Designing a minibinder against an NlpC/P60 family protein

How do you cover a surface where aromatic rings lie among charged side chains, many of them on loops? The rings offer nonpolar area to bury, but any charge or hydrogen-bonding group covered along with them gives up water and needs a new partner. That is the problem posed by our site on an NlpC/P60 family protein from Candidatus Marinimicrobia. Every structure and every change in binding here comes from computation, and none from measurement.

Here is the target: MNRYKNTLTVLITLIILSGCAGMKPSPKYTSDKSGSRKSSPVANRKSKNMPPLSVATRLSSPIKLSMLNSINRYKGVPYKWGGDTMKGMDCSGFTMKVYGESANKTIPHHAASQYKLGTKVSRKRLKFGDLVFFRDIESKGVSHVGIYIGNEEFVHASLSKGVVTSSMKQPYYAKRYVSARRLLR

And here is the starting minibinder, 66 residues long: QEEEEEEEEEQQELLRQMRELVKRLRENPTQEDRREFMKLFKKAMKFPPNVRRVALDLYARFLAAQ

Backbone model:
């Protein structure tokens, strides 16, 4: 019980509203800090030693390992509308943090905006790391996103379970599936 | 198994409806929406901790929208 009261009495933080979509309440509400990373992704300038795009996807590249580690770190983080920290994340906050820290790729804190990135990927061609999108979960339209991890499974910040692995075959997700986007080659 | 998936769907839809009501109350407060939110909140507080935590966050936002 005390935990719930403490959650309620953290009034300052809770009053700072935000949309899950990172719409415009992009206030620093989330700036508890990305702390230790501090690394601005300077992705643009260090790709010299990267393997060719197709090789990175097929060879379990350092990016894949880094992404697996990032995903595992966030498993269990509770859902929080507008969140992007270990104290709470929404769906696009989770994918944004994973991509930022594991692939040095900045993506917006907004599921519908993420849906416009990269290359469209058919369900049968999904690979680890692809973003998978769903409609009508947090709100009407494309509102939910996760990271495909193989075997018809994806990791996402679920409204009811926080950051968790779910099956794309589960009826709730299957009937709301929209499409996928590939940002890593 | 199937019961867990059905409960998860119920929990997801409940939280979505609560979130939508908070948004509507911020734009156009009505007593009907306030009553509906409280009905859903009471239901949400009977679910496991992850659901209750989200419901409490939405409740704080509901109070701020009044």

The binder meets the target with its first and third helices. Helix 1 runs past the target's Gln170, Lys161 and Tyr172, over Leu159 and Ser160, and on to Glu138 and Trp81. Helix 3 lies along the target loop from Pro78 to Trp81. Each variant makes one replacement in the running best, which at first is the starting design.

1. We begin in helix 1 with Leu15Val, which is predicted to impair binding severely. The leucine rests against the target's Leu159 and Ser160, and with valine the binder cannot be placed reliably. Valine is shorter and less comfortable in a helix, so it may both fall short of the loop and unsettle its own backbone. We keep leucine.

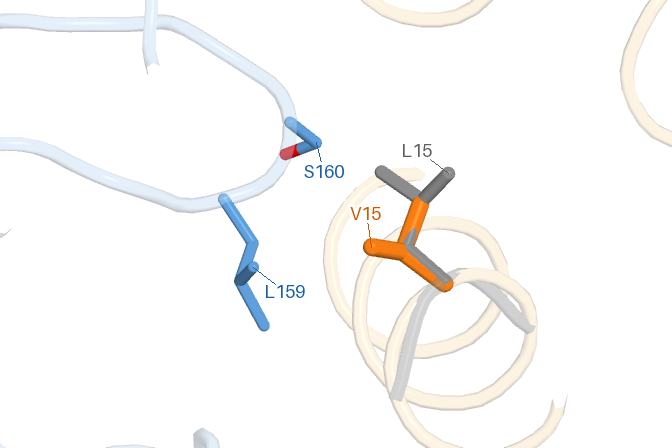
Leu15Val is overlaid on the earlier pose beside target Leu159 and Ser160, with the old side chain gray, the new one orange and target residues blue. The close-ups each come from a single predicted structure, whose polar contacts are dashed; the text follows the consensus of the predictions, so the two can differ.

2. Glu5Thr, near the start of the same helix, is far inferior by the score. The glutamate lies against the target's Gln170, while the variant has no trustworthy docking position. That modest contact hardly explains so large a loss, though threonine's weaker taste for helices may contribute. Glu5 stays.

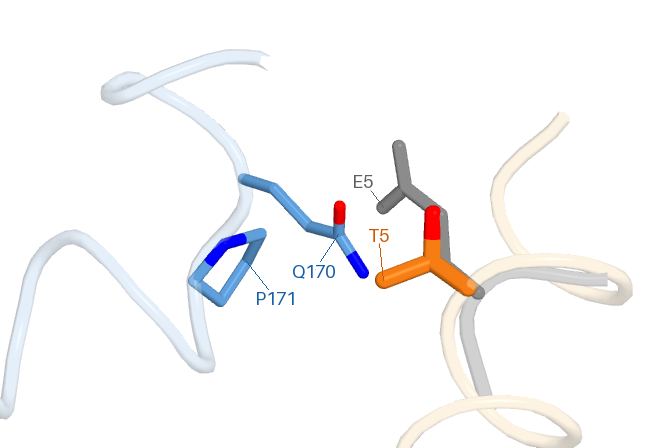
Glu5Thr is laid onto the earlier pose, near target Gln170 and Pro171.

3. With Val54Gly, in helix 3, the modelled interaction gets much weaker. Valine sits against the target's Tyr79, and without it no convincing complex emerges. Glycine offers the ring no side chain and also loosens a helix, and either could account for the result. We still hold the starting design.

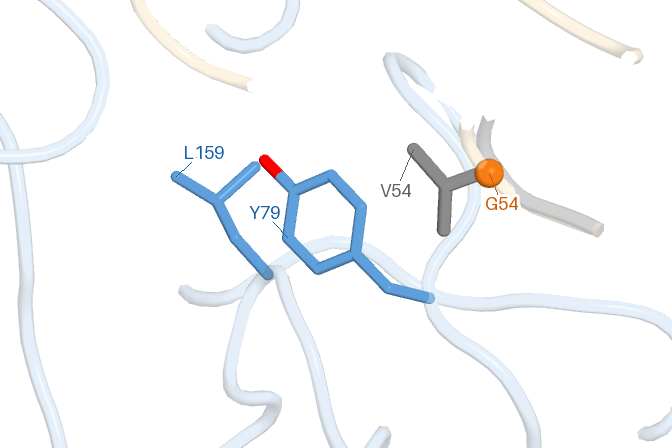
Val54Gly appears on the earlier pose with target Tyr79 and Leu159.

4. Back in helix 1, Gln12Leu is predicted to improve binding. The glutamine hydrogen-bonds to the target's Ser158, Ser160 and Tyr173, and to the backbone of Leu159 and Ser160. Leucine gives all that up but keeps the packing against Leu159, Ser160 and Tyr172. Elsewhere, binder Arg19 settles against target Glu138, and binder Glu8 loses its hydrogen bond to Tyr173. How can losing hydrogen bonds help? Probably they only just repay the cost of taking an amide out of water, whereas leucine is buried willingly. This becomes the running best.

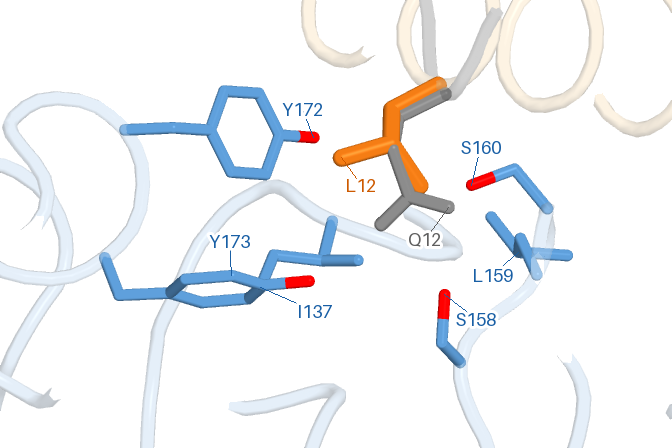
Gln12Leu is shown among target Ile137, Ser158, Leu159, Ser160, Tyr172 and Tyr173.

5. Asp57Gln, in helix 3, is predicted to be harmless, with no real gain. A salt bridge to the target's Lys80 gives way to packing on Lys80 and Trp81 and a hydrogen bond to the Trp81 backbone. The binder also shifts: among other changes, its Val54 reaches Trp81, while its Lys23 leaves that ring and its Leu15 leaves Ser160. Gains and losses seem to cancel, and we retain aspartate.

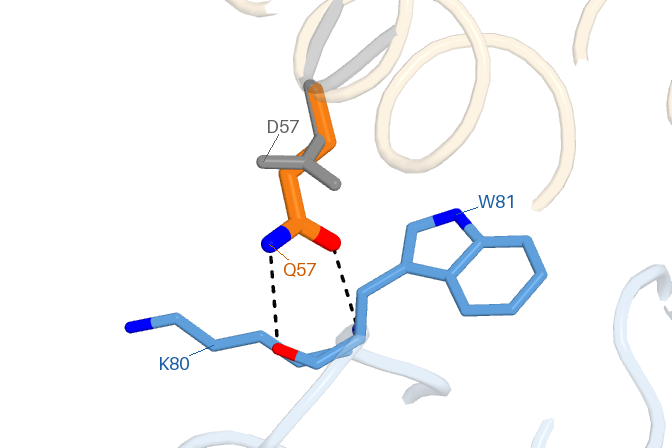
Asp57Gln is shown with target Lys80 and Trp81, the old binder laid onto the new pose.

6. Arg53Phe leaves the modelled interaction about as strong as before. Both side chains reach from helix 3 to lean on the target's Pro78, which suggests that an aromatic ring can serve the proline as well as arginine's long stem does. The running best keeps its arginine.

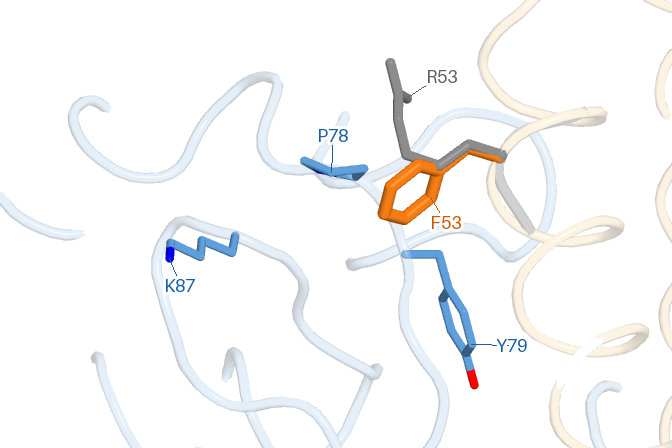
Arg53Phe is seen near target Pro78, Tyr79 and Lys87, with the old binder superimposed on the new pose.

7. Arg16Gln, in helix 1, is computed to be unfavorable. Arginine lies across the target's Ile137 and Glu138. Glutamine holds on to Ile137 and adds a hydrogen bond to the backbone of Asp136, but lets go of Glu138. A long, positive side chain plausibly suits this acidic loop better, so an added hydrogen bond need not mean progress. Arg16 remains.

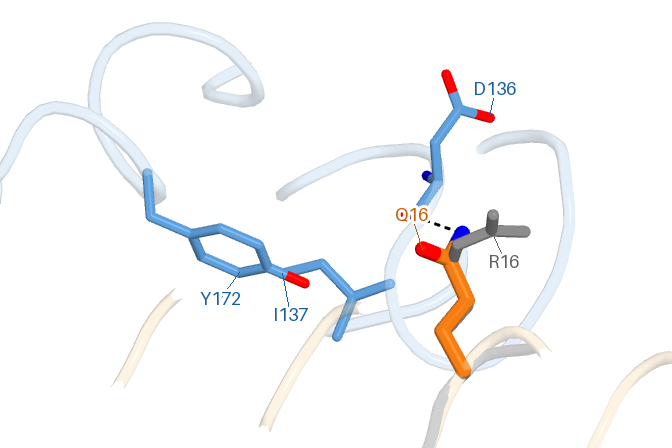
Arg16Gln is drawn in the new pose with target Asp136, Ile137 and Tyr172.

8. One turn along, Arg19Trp is predicted to be very harmful. Arginine touches the target's Trp81 and Glu138 and hydrogen-bonds to the Glu138 backbone. Tryptophan keeps only Trp81, and binder Lys23 loses its own contact with that ring. Pairing the aromatics apparently cannot make up for abandoning the acidic residue, and we set the variant aside.

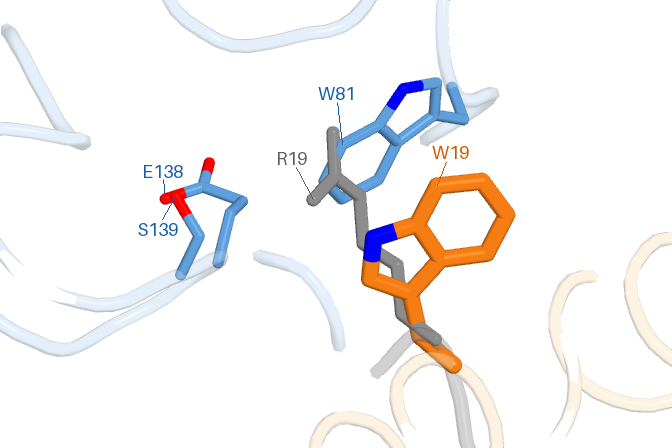
Arg19Trp is shown beside target Trp81, Glu138 and Ser139.

9. The modelled interaction gets far weaker with Glu8Phe. This helix 1 glutamate lies along the target's Lys161, forms a salt bridge with it and hydrogen-bonds to Gln170. The variant yields no dependable pose to inspect, but a phenyl ring can supply neither polar interaction, which is the likely trouble. We stay with glutamate.

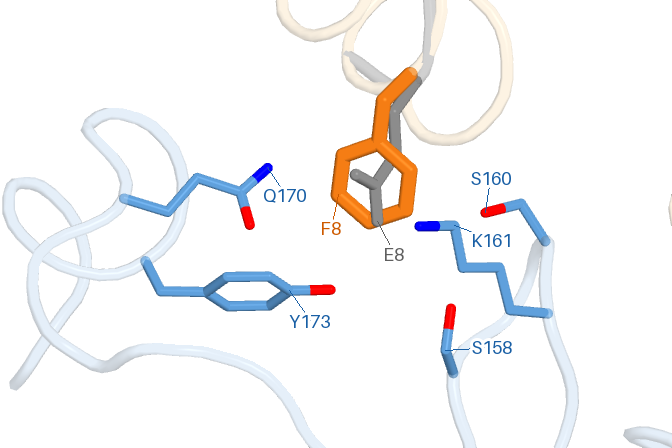
Glu8Phe is overlaid on the earlier pose among target Ser158, Ser160, Lys161, Gln170 and Tyr173.

10. Glu13Tyr is computed to be strongly unfavorable. In the running best, this helix 1 glutamate rests on the target's Tyr172 and pairs with Arg176. With tyrosine, the binder's placement becomes uncertain. We can infer that the charge pair is worth more than anything a new ring might gain beside Tyr172, and Glu13 is kept.

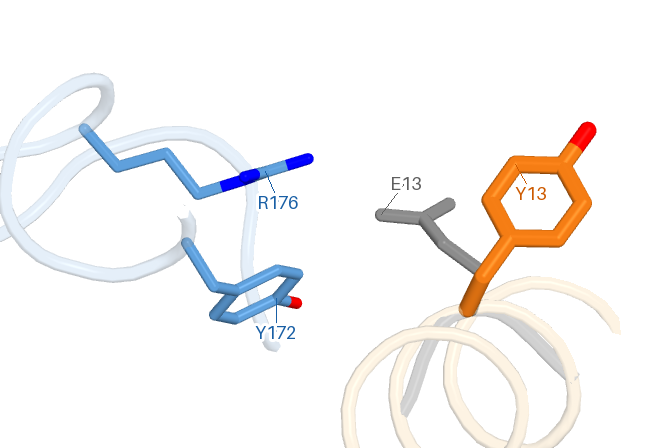
Glu13Tyr is placed on the earlier pose next to target Tyr172 and Arg176.

11. Gln11Leu, also in helix 1, is predicted to impair binding greatly. Glutamine only grazes the target's Ser160. Leucine packs against it, but the binder's neighboring Leu12 then loses that same serine. The new contact may come at the expense of a better one, although this exchange scarcely explains the size of the drop. We leave Gln11 in place.

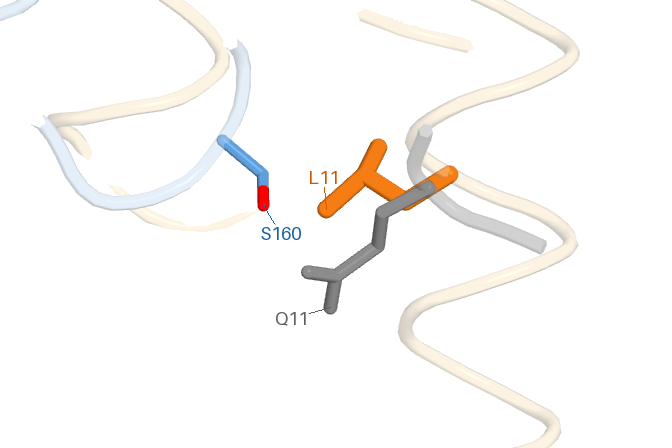
Gln11Leu is shown with target Ser160.

12. Arg19Lys is superior by the score. Lysine still lies on the target's Trp81, but forms a salt bridge with Glu138 where arginine packed against it and bonded to its backbone. Meanwhile binder Asn50 slips off target Lys161. Recall that tryptophan here met only the ring. The position seems to reward serving both partners, with lysine placing its charge better than arginine does. The running best now carries Leu12 and Lys19.

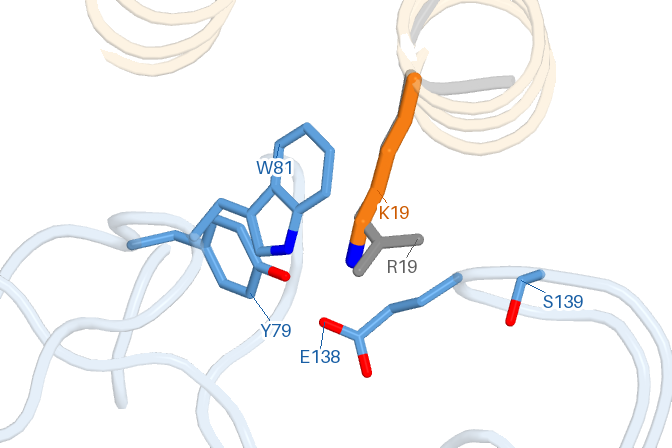
Arg19Lys is shown among target Tyr79, Trp81, Glu138 and Ser139.

13. Asn50Arg, in helix 3, is predicted to be harmful. Asparagine merely brushes the target's Ser160 and Lys161, whereas arginine packs against Lys161 and hydrogen-bonds to the backbone of Gly76 and Lys161. These added contacts do not explain the loss, and the replacement is not carried forward.

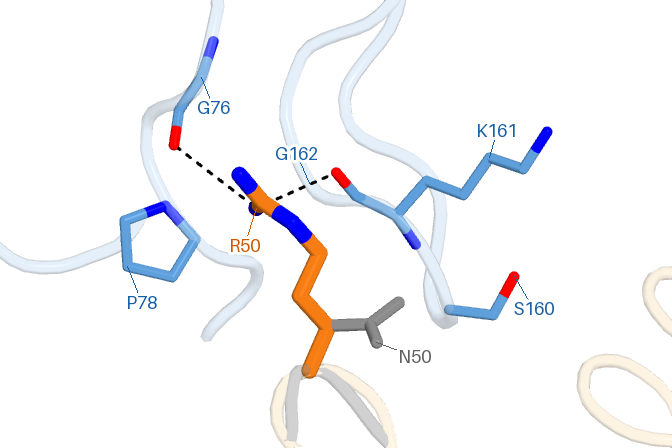
Asn50Arg is drawn with target Gly76, Pro78, Ser160, Lys161 and Gly162.

14. Glu5Thr returns, now alongside Leu12 and Lys19, and the modelled interaction gets weaker. This time we have a pose, in which threonine hardly reaches the target's Gln170, where glutamate made good contact. The penalty is smaller than before but points the same way, consistent with a need for length or helix stability here. Glutamate stays.

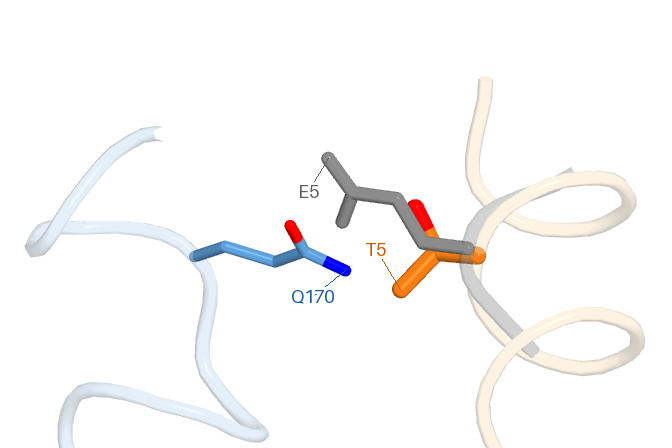
Glu5Thr is shown near target Gln170, with the old binder laid onto the new pose.

15. Lys46Tyr, in helix 2, is far inferior by the score. Neither residue makes lasting contact with the target, so the interface offers no explanation. An effect on the binder's own fold or charge is possible, but that is a guess. We keep lysine.

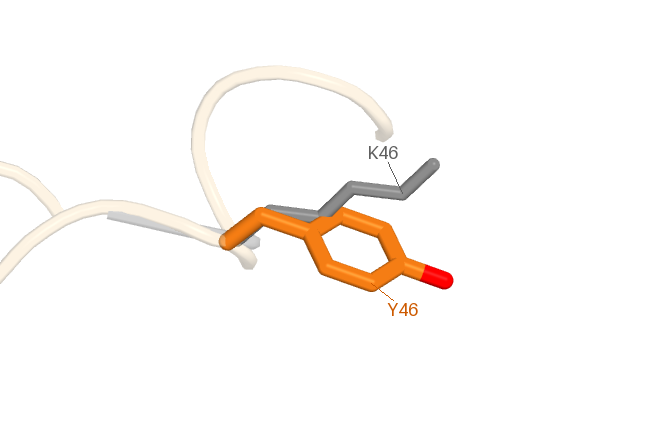
Lys46Tyr is shown in the new pose, with no target residue close enough to draw.

16. Leu58Phe, in helix 3, is predicted to be helpful. Both residues pack against the target's Trp81, so the partner is unchanged and the difference presumably lies in the fit. A broad, flat phenyl ring may meet the indole more fully than a branched leucine can. Phe58 joins Leu12 and Lys19 in the running best.

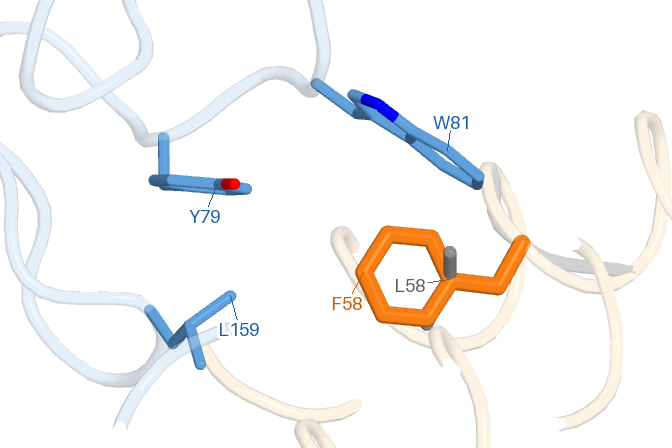
Leu58Phe is seen with target Tyr79, Trp81 and Leu159, the old binder superimposed on the new pose.

17. Arg53Gly is computed to be highly unfavorable. At this stage the arginine rests on the target's Pro78 and hydrogen-bonds to the backbone of Lys87, while glycine holds no stable contact. Since phenylalanine was tolerated earlier, the likely need is for a substantial side chain that covers the proline and supports the helix. Arg53 is retained.

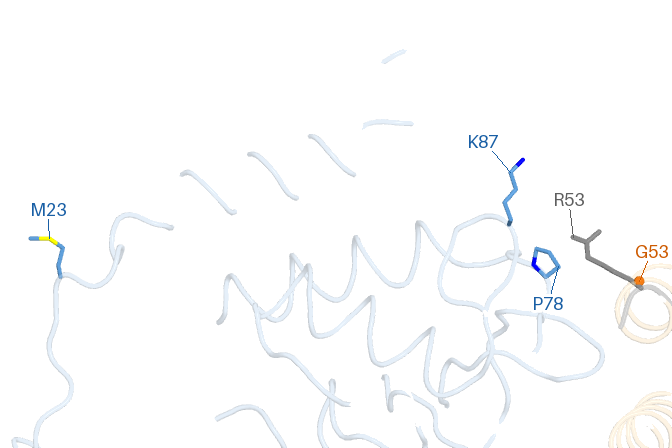
Arg53Gly is shown with target Met23, Pro78 and Lys87.

18. Asn50Arg, tried again with Phe58 present, is predicted to be about neutral. Once more, a glancing contact is exchanged for packing on the target's Lys161 and hydrogen bonds to the backbone of Gly76 and Lys161. The same contacts accompanied a loss earlier, so the outcome may depend on the rest of the binder. In neither setting do they bring a gain, and asparagine stays.

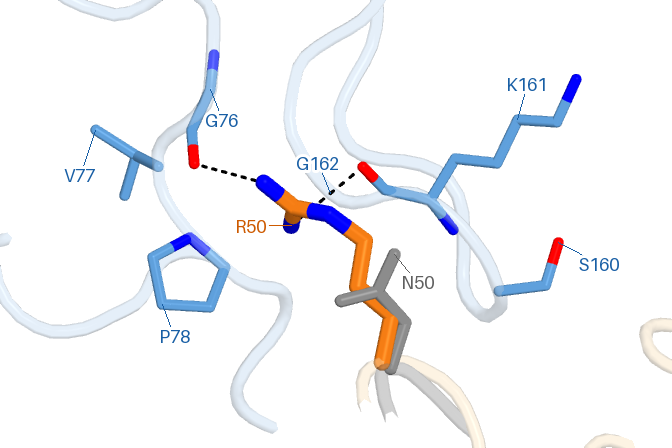
Asn50Arg is shown among target Gly76, Val77, Pro78, Ser160, Lys161 and Gly162.

The best design overall combines Gln12Leu, Arg19Lys and Leu58Phe. It is far superior to the start by the score, and its interface is predicted with confidence.

Here is its sequence: QEEEEEEEEEQLELLRQMKELVKRLRENPTQEDRREFMKLFKKAMKFPPNVRRVALDFYARFLAAQ

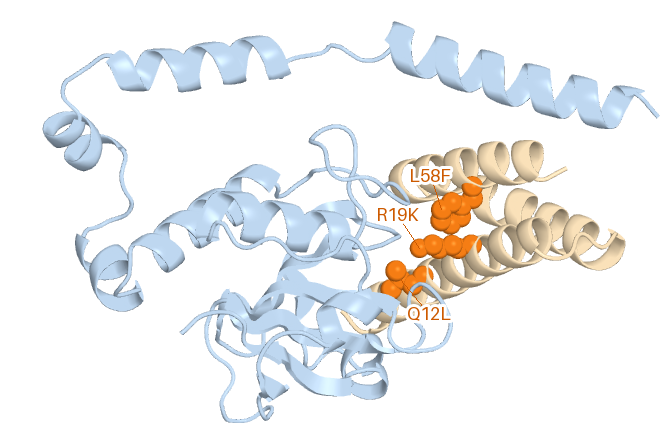
The whole final complex has the target in pale blue and the binder in pale orange, with side chains that differ from the start as orange spheres.

So what does this target want from a binder? The predictions favor nonpolar side chains in the middle of the interface. On helix 1, that means Leu12 and Leu15 over the target's Leu159 and Ser160, with Leu12 also reaching Tyr172. On helix 3, it means Val54 against the target's Tyr79, Phe58 against Trp81, and a large residue at position 53, arginine or phenylalanine, over Pro78.

Around that core, they favor long side chains with matching charges. Binder Glu8 and Glu13 pair with target Lys161 and Arg176, and binder Glu5 reaches Gln170. Binder Arg16 and Lys19 face the target's Glu138, and in the final model Lys19 also lies on Trp81 and hydrogen-bonds to Tyr79. Binder position 57 is more forgiving, accepting aspartate or glutamine beside the target's Lys80.

The predictions argue against trading the charges at binder positions 8, 13 and 19 for aromatic rings, and against shortening helical contact residues to glycine, valine or threonine. They also give no reason to collect contacts for their own sake: new ones at positions 11 and 50 bring no benefit, while position 12 does better with a leucine that makes no side-chain hydrogen bonds at all.